Design review: a minibinder for the nucleoid-associated protein D6760_09135

A glutamine partway along a methionine-rich helix is the most distinctive residue of this site on the bacterial nucleoid-associated protein D6760_09135, meeting both polar and nonpolar side chains of the 79-residue starting binder. All structures and binding outcomes here are computed, not measured.

Target sequence: MPEPGLLDMVKQARDLQKKMNKVQKRIAKTEITANAGGGMVTAVVNGNLEVKRVSIEPDLVRGGDVRMIEDLVRSALNAAIKKAQDLMAEEMKQVTGGMKIPGLF

Starting binder: SEAELRAQVASLDAAVRSGDRSPAKFKEIEAKVTAILDEVEELARSGGAPEETLRPALIRAVQLLERAILTPPKLFPNQ

Predicted complex (target, then binder):
């Protein structure tokens, strides 16, 4: 297959930009849930990595171990963030896998 | 001009490196990518810059957009 001309590459880049922006906007609104401590802490983030909710089991609070609560919240949030990043990367890979700009990806 | 294109790519790079991933920043980044694509197309049609200069700028702009989408914001900034 002959190499595309520069103007054809610009058209492909514009299409890729539109697809990338569409994926980003869709995933930014998607909520991702993760747990820590066997479900004692639940974190929900979106694909924009905004924290939407943190839920803590009342029994964990009643135990009064502030460091444990802090550790489980951090763990749940980090797990939710990792899942969100993996989702964005997976969706973006499908967008870039069809790209035919030499040297790109 | 080639100098303008180089400045546009540097400006996009700085915006991406800022670490700001708010919707407003993404809109800014999108606009910067569009401006670079427009400049590459204009220079290509006018013969105002060689292809070996324009092609890397085009690729760089798309790569920077992808990086912005895939690179997380700073969620826990240094205290």
């Amino acid at each position: 297959m002959p190499e595309p001309g520069l103007l054809d590459m610009v058209k492909q880049a514009r299409d890729l930009q539109k697809k990338m922006n569409k994926v980003q906007k869709r995933i930014a609104k998607t909520e991702i849930t993760a747990n820590a401590g066997g479900g004692m802490v639940t974190a929900v983030v979106n694909g924009n990595l905004e924290v939407k909710r943190v839920s803590i089991e009342p029994d964990l609070v009643r135990g009064g171990d502030v460091r444990m609560i802090e550790d489980l919240v951090r763990s749940a949030l980090n797990a939710a963030i990792k899942k969100a990043q993996d989702l964005m990367a997976e969706e973006m890979k499908q967008v870039t896998g069809g790209m035919k700009i030499p040297g790109l990806f | 001009s080639e100098a303008e294109l180089r400045a546009q790519v540097a400006s996009l790079d700085a915006a991406v490196r800022s670490g700001d991933r708010s919707p407003a920043k993404f809109k800014e980044i999108e606009a910067k990518v569009t401006a670079i694509l427009d400049e590459v197309e204009e220079l290509a049609r006018s013969g105002g810059a060689p292809e070996e200069t324009l092609r890397p700028a085009l690729i760089r702009a798309v790569q920077l957009l992808e990086r912005a989408i895939l690179t997380p914001p700073k969620l826990f900034p240094n205290q």

That glutamine is target Q17. Binder helix 2 runs past it and the neighboring R14 and N21, while helix 3 covers a greasier surface that includes target M9, M20, M88, M92 and the C-terminal loop. The starting design is the first lead, and every mutation is in the binder.

Trial 1. Variant F26H/K27D is predicted to enhance affinity. In helix 2, F26 simply rests against target Q24; histidine keeps that contact and adds a hydrogen bond to target N21. A polar ring plausibly suits these amides better. Position 27 has no stable contact before or after, but the mutations arrive together and neither can take sole credit. The variant becomes the current lead.

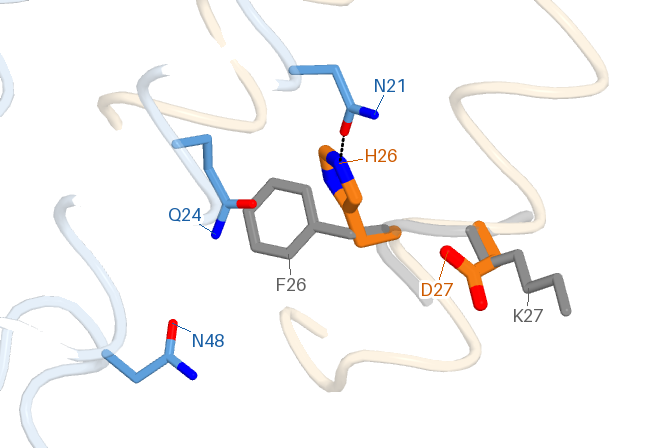
F26H/K27D near target N21, Q24 and N48, with old side chains in gray, new ones in orange and target residues in blue. Dashes in these pictures mark polar contacts in a single prediction; some don't hold up in repeat predictions, and the text doesn't count them.

Trial 2. Swapping in H26L/E42R/E66F is expected to leave an about equally good binder. L26 loses the bond to target N21 and only grazes Q24, while position 42 stays off the interface. In helix 3, F66 adds target L16 and T96 to the glutamate's contacts with M20 and F105. Gain and loss may cancel, and the lead is unchanged.

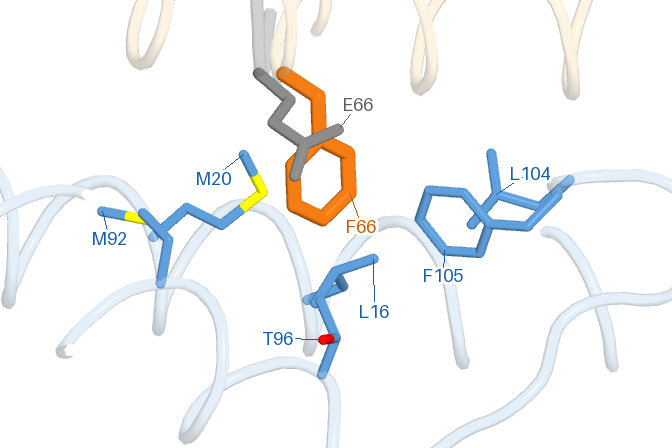
E66F beside target L16, M20, M92, T96, L104 and F105.

Trial 3. L65Q is likely an improvement in predicted binding. Like leucine, this helix 3 glutamine lies against target Q17 and M20, but its amide also hydrogen-bonds to the Q17 backbone. Adding a polar anchor with little change in bulk probably explains the gain. Elsewhere, binder D27 forms a salt bridge with target K25, and binder R21 makes a backbone hydrogen bond with target N48. L65Q is carried forward.

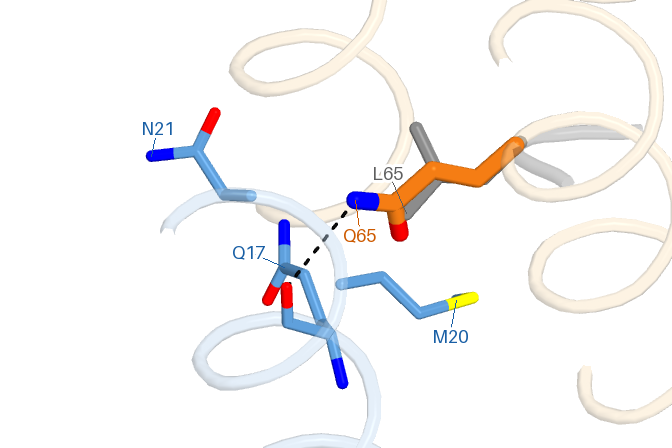
L65Q beside target Q17, M20 and N21.

Trial 4. Judged against the current lead, V33L/E66I confers diminished predicted binding. L33 meets target Q17 as valine does, and I66 extends from target M20 to L104 and F105. However, binder L58 and V62 both lose target A13. The new side chains may disturb the seating of helix 3, though which is responsible is unresolved. Both are dropped.

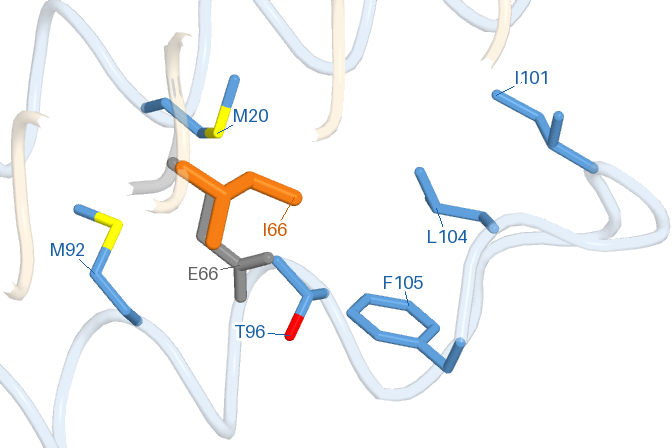
E66I beside target M20, M92, T96, I101, L104 and F105.

Trial 5. Variant E51S is predicted to preserve affinity. Near the start of helix 3, glutamate leans on target L6, whereas the shorter serine only brushes E3 and L6. This peripheral contact seems to contribute little. The lead keeps E51.

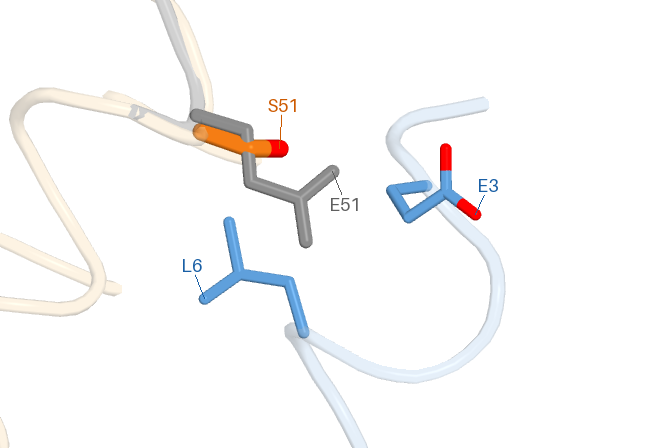
E51S near target E3 and L6.

Trial 6. Swapping in Q65W is expected to leave a much weaker binder. Tryptophan retains target Q17 and M20 and reaches L16, but gives up the backbone hydrogen bond. The salt bridge from binder D27 to target K25 also goes, while binder P72 and P73 meet target Q85. These distant changes suggest that the bulky ring shifts the whole binder. Q65 stays.

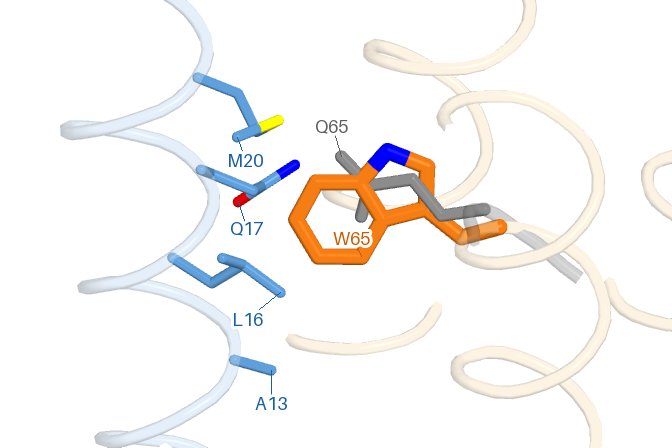
Q65W beside target A13, L16, Q17 and M20, with the old binder laid onto the new pose.

Trial 7. I59M is likely a wash for predicted binding. Methionine keeps this helix 3 position against target L104 and adds G103. The target's loop apparently accepts a flexible hydrophobic side chain without rewarding the extra reach, and I59 is retained.

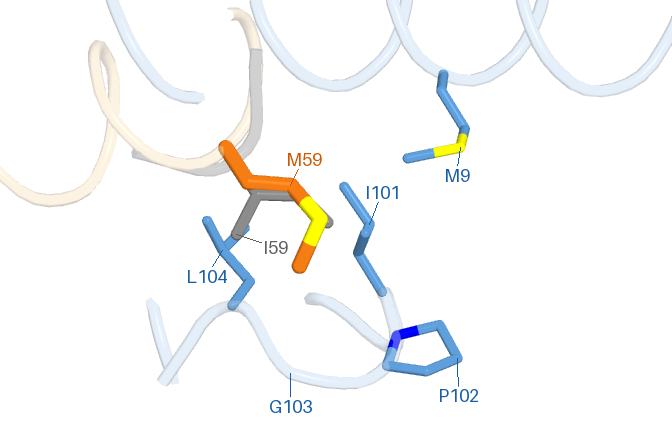
I59M near target M9, I101, P102, G103 and L104.

Trial 8. Against the current lead, T53I/Q65L confers weaker modelled binding. Position 53 makes no lasting target contact with either side chain. L65 still touches target Q17 and M20 but cannot bond to the backbone. An effect of T53I is not excluded, yet the result mirrors trial 3 and supports the value of the amide. Neither mutation is kept.

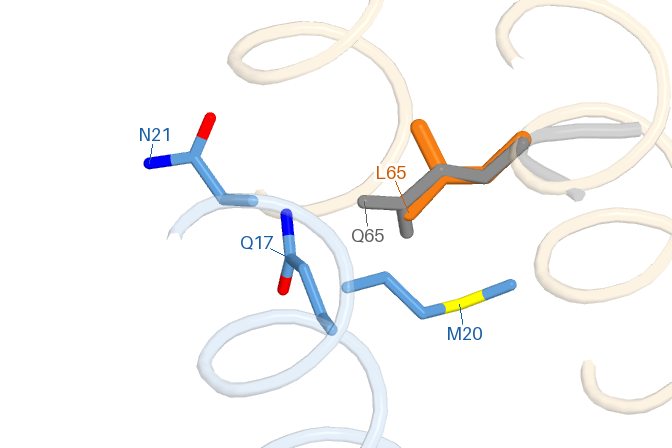
Q65L beside target Q17, M20 and N21.

Trial 9. Variant H26L/E66F is predicted to lower affinity. L26 keeps target Q24 but loses the histidine's hydrogen bond, which in this lead goes to N48. F66 spreads from target M20 onto M92, T96 and F105, while binder Q65 loses its bond to the Q17 backbone. The same pair, with E42R, is neutral in trial 2, before Q65 is present, so the cost may lie in disturbing that glutamine. The lead stands.

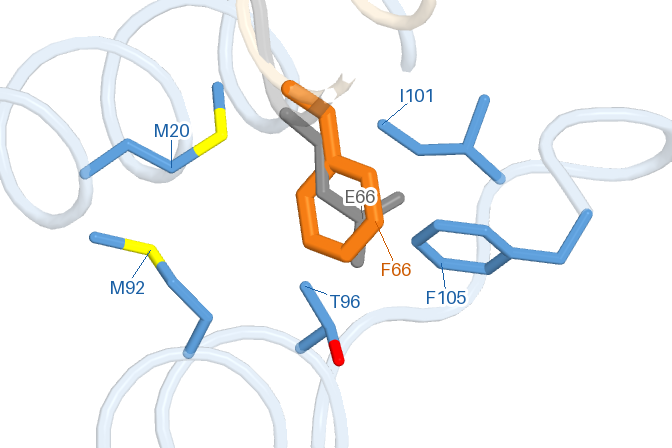
E66F beside target M20, M92, T96, I101 and F105.

Trial 10. Swapping in L58F/I59F is expected to weaken binding greatly. F58 adds target L6 and I101 to the leucine's M9, V10 and A13, and F59 adds M9 and G103 to L104. Meanwhile binder V33 loses target Q17, and binder A44 loses L6. Adjacent rings on helix 3 may be too bulky to let helix 2 settle, despite touching more of the target. The pair is discarded.

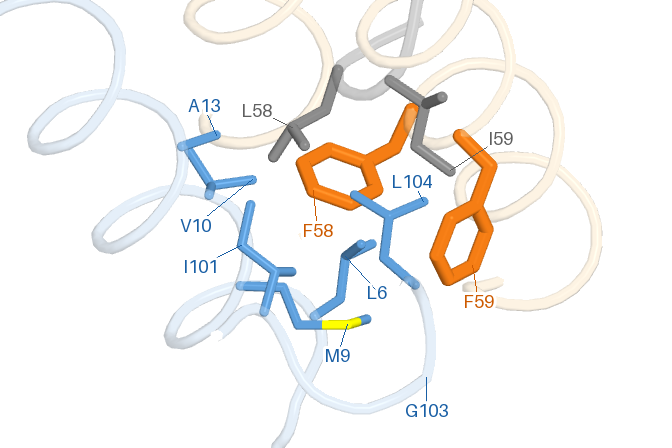
L58F/I59F among target L6, M9, V10, A13, I101, G103 and L104.

Trial 11. I69R is likely a major setback for predicted binding. Near the end of helix 3, isoleucine nestles among target M20, Q24, M88 and M92; arginine retains only M20. A long, charged side chain appears poorly matched to this methionine cluster, and as a single mutation it ties the loss clearly to position 69. I69 stays.

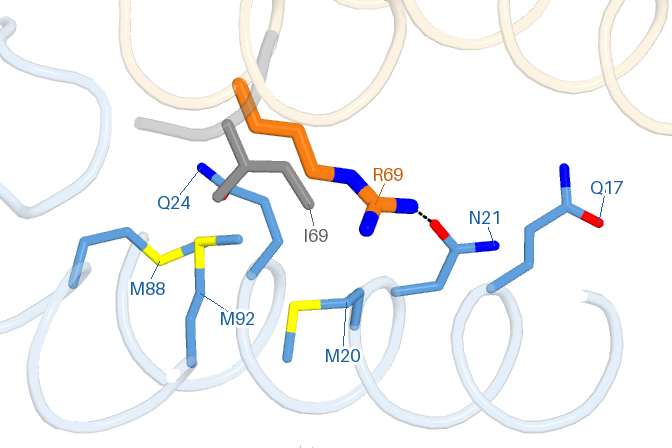
I69R near target Q17, M20, N21, Q24, M88 and M92.

Trial 12. Relative to the current lead, E30M/T34Q/P73M confers sharply diminished predicted binding. M30 keeps the backbone hydrogen bond with target Q17 and the contact with N21, but not the glutamate's hydrogen bond to N21. Q34 loses the threonine's bond to Q17 and only skims Q17 and R14. In the binder's tail, M73 loses the proline's contact with target L49. Any of these losses could matter, and the variant is set aside.

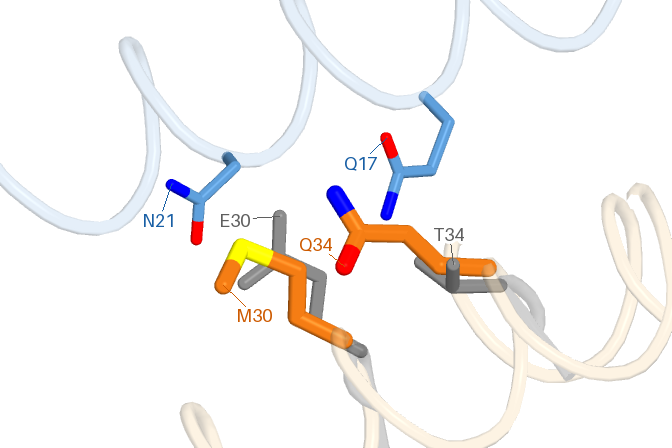
E30M/T34Q beside target Q17 and N21.

Trial 13. Variant E66S is predicted to leave affinity about the same. Serine trades the glutamate's contact with target M20 for one with F105. Neither the charge nor the length of E66 seems essential, though the lead keeps it.

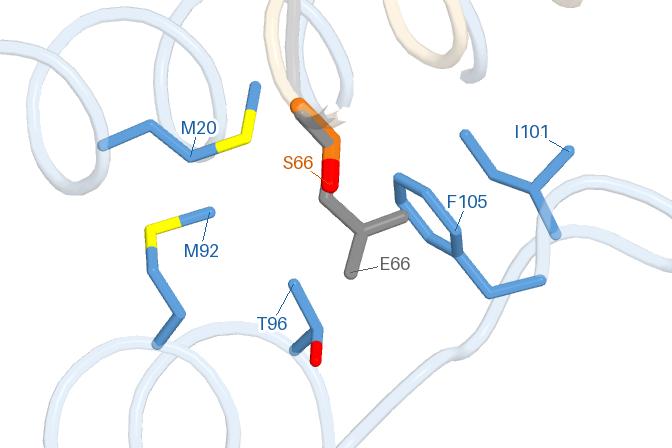
E66S near target M20, M92, T96, I101 and F105.

Trial 14. Swapping in D27E/L37W is expected to give a far weaker binder. E27 loses the salt bridge to target K25. In helix 2, W37 keeps the leucine's contacts with target A13 and R14 and hydrogen-bonds to Q17, but binder V62 loses A13 and L16. The large ring may lever helix 3 away, although its effect cannot be separated from the lost salt bridge. Both mutations are dropped.

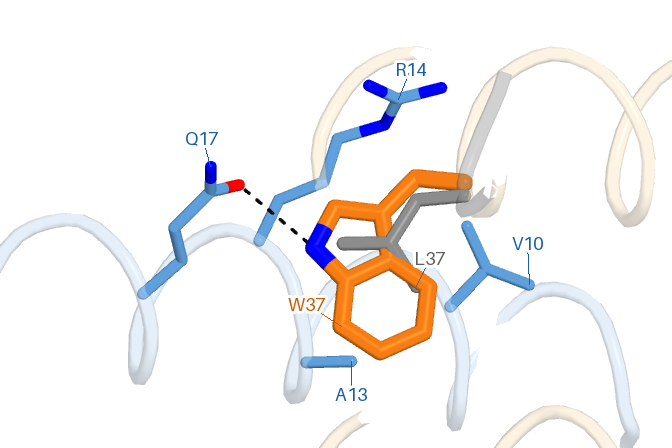
L37W beside target V10, A13, R14 and Q17.

Trial 15. I59V/Q63I/I69T is likely a large setback in modelled binding. V59 still meets target L104, and position 63 has no consistent contact either way. The smaller, more polar T69 keeps target M20 and M92 but loses Q24 and M88. Given trial 11, position 69 is the main suspect, though it is not isolated here. The lead is unchanged.

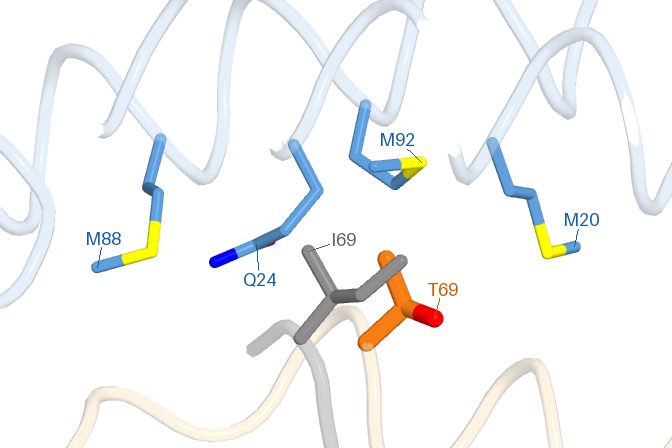
I69T near target M20, Q24, M88 and M92.

Trial 16. Judged against the current lead, E30Y/E52S/R55F confers improved predicted binding. Y30 keeps the backbone hydrogen bond with target Q17 and lies against both Q17 and N21, giving up the hydrogen bond to N21. Since M30 also loses that bond, its loss alone is unlikely to explain trial 12. Position 52 remains off the interface. In helix 3, F55 keeps the arginine's contact with target M9 and adds I101 and P102, a nonpolar patch well suited to a ring. Either aromatic could drive the gain, and all three mutations are kept.

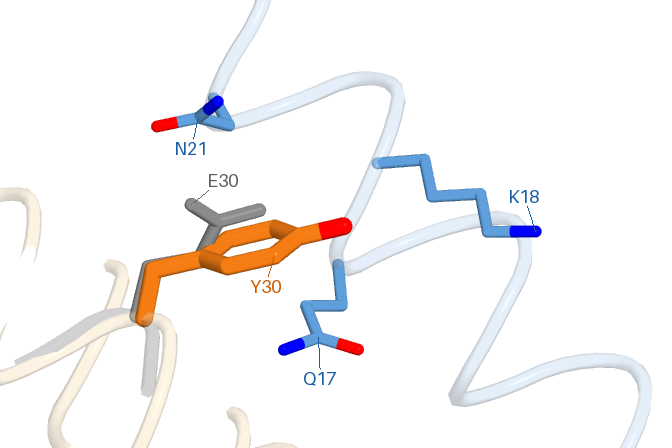
E30Y beside target Q17, K18 and N21.

The best design overall is the trial 16 variant, which carries F26H/K27D/E30Y/E52S/R55F/L65Q. It is predicted to bind far better than the start, with a confidently modelled interface.

Final binder: SEAELRAQVASLDAAVRSGDRSPAKHDEIYAKVTAILDEVEELARSGGAPESTLFPALIRAVQLQERAILTPPKLFPNQ

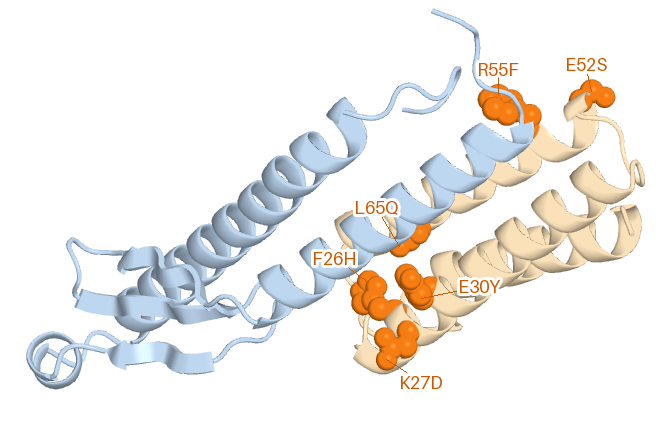
The final complex, with the target in pale blue, the binder in pale orange and side chains that differ from the start as orange spheres.

The predictions favor a binder with a mostly aliphatic helix 3 and well-placed polar anchors. The clearest preferences are glutamine at binder position 65, bonding to the target's Q17 backbone, and hydrophobic isoleucine at 69, among target M20, M88 and M92. Binder L58, V62 and L70 complete that face. On helix 2, the favored design offers H26 to target Q24, D27 to K25, T34 to Q17, and D38 and E41 to R14, although none of these is tested alone.

Aromatics at binder positions 30 and 55, facing target Q17/N21 and M9/I101/P102 respectively, are favored as part of one combined change. Positions 51 and 66 tolerate serine, and 59 tolerates methionine. The predictions argue against tryptophan at 65 and a charged or small polar residue at 69 and, on the evidence of combined mutations only, against large rings at 37, 58 and 59 or bulky hydrophobes at 66 alongside Q65. Touching more of this target is no reliable guide to better predicted binding.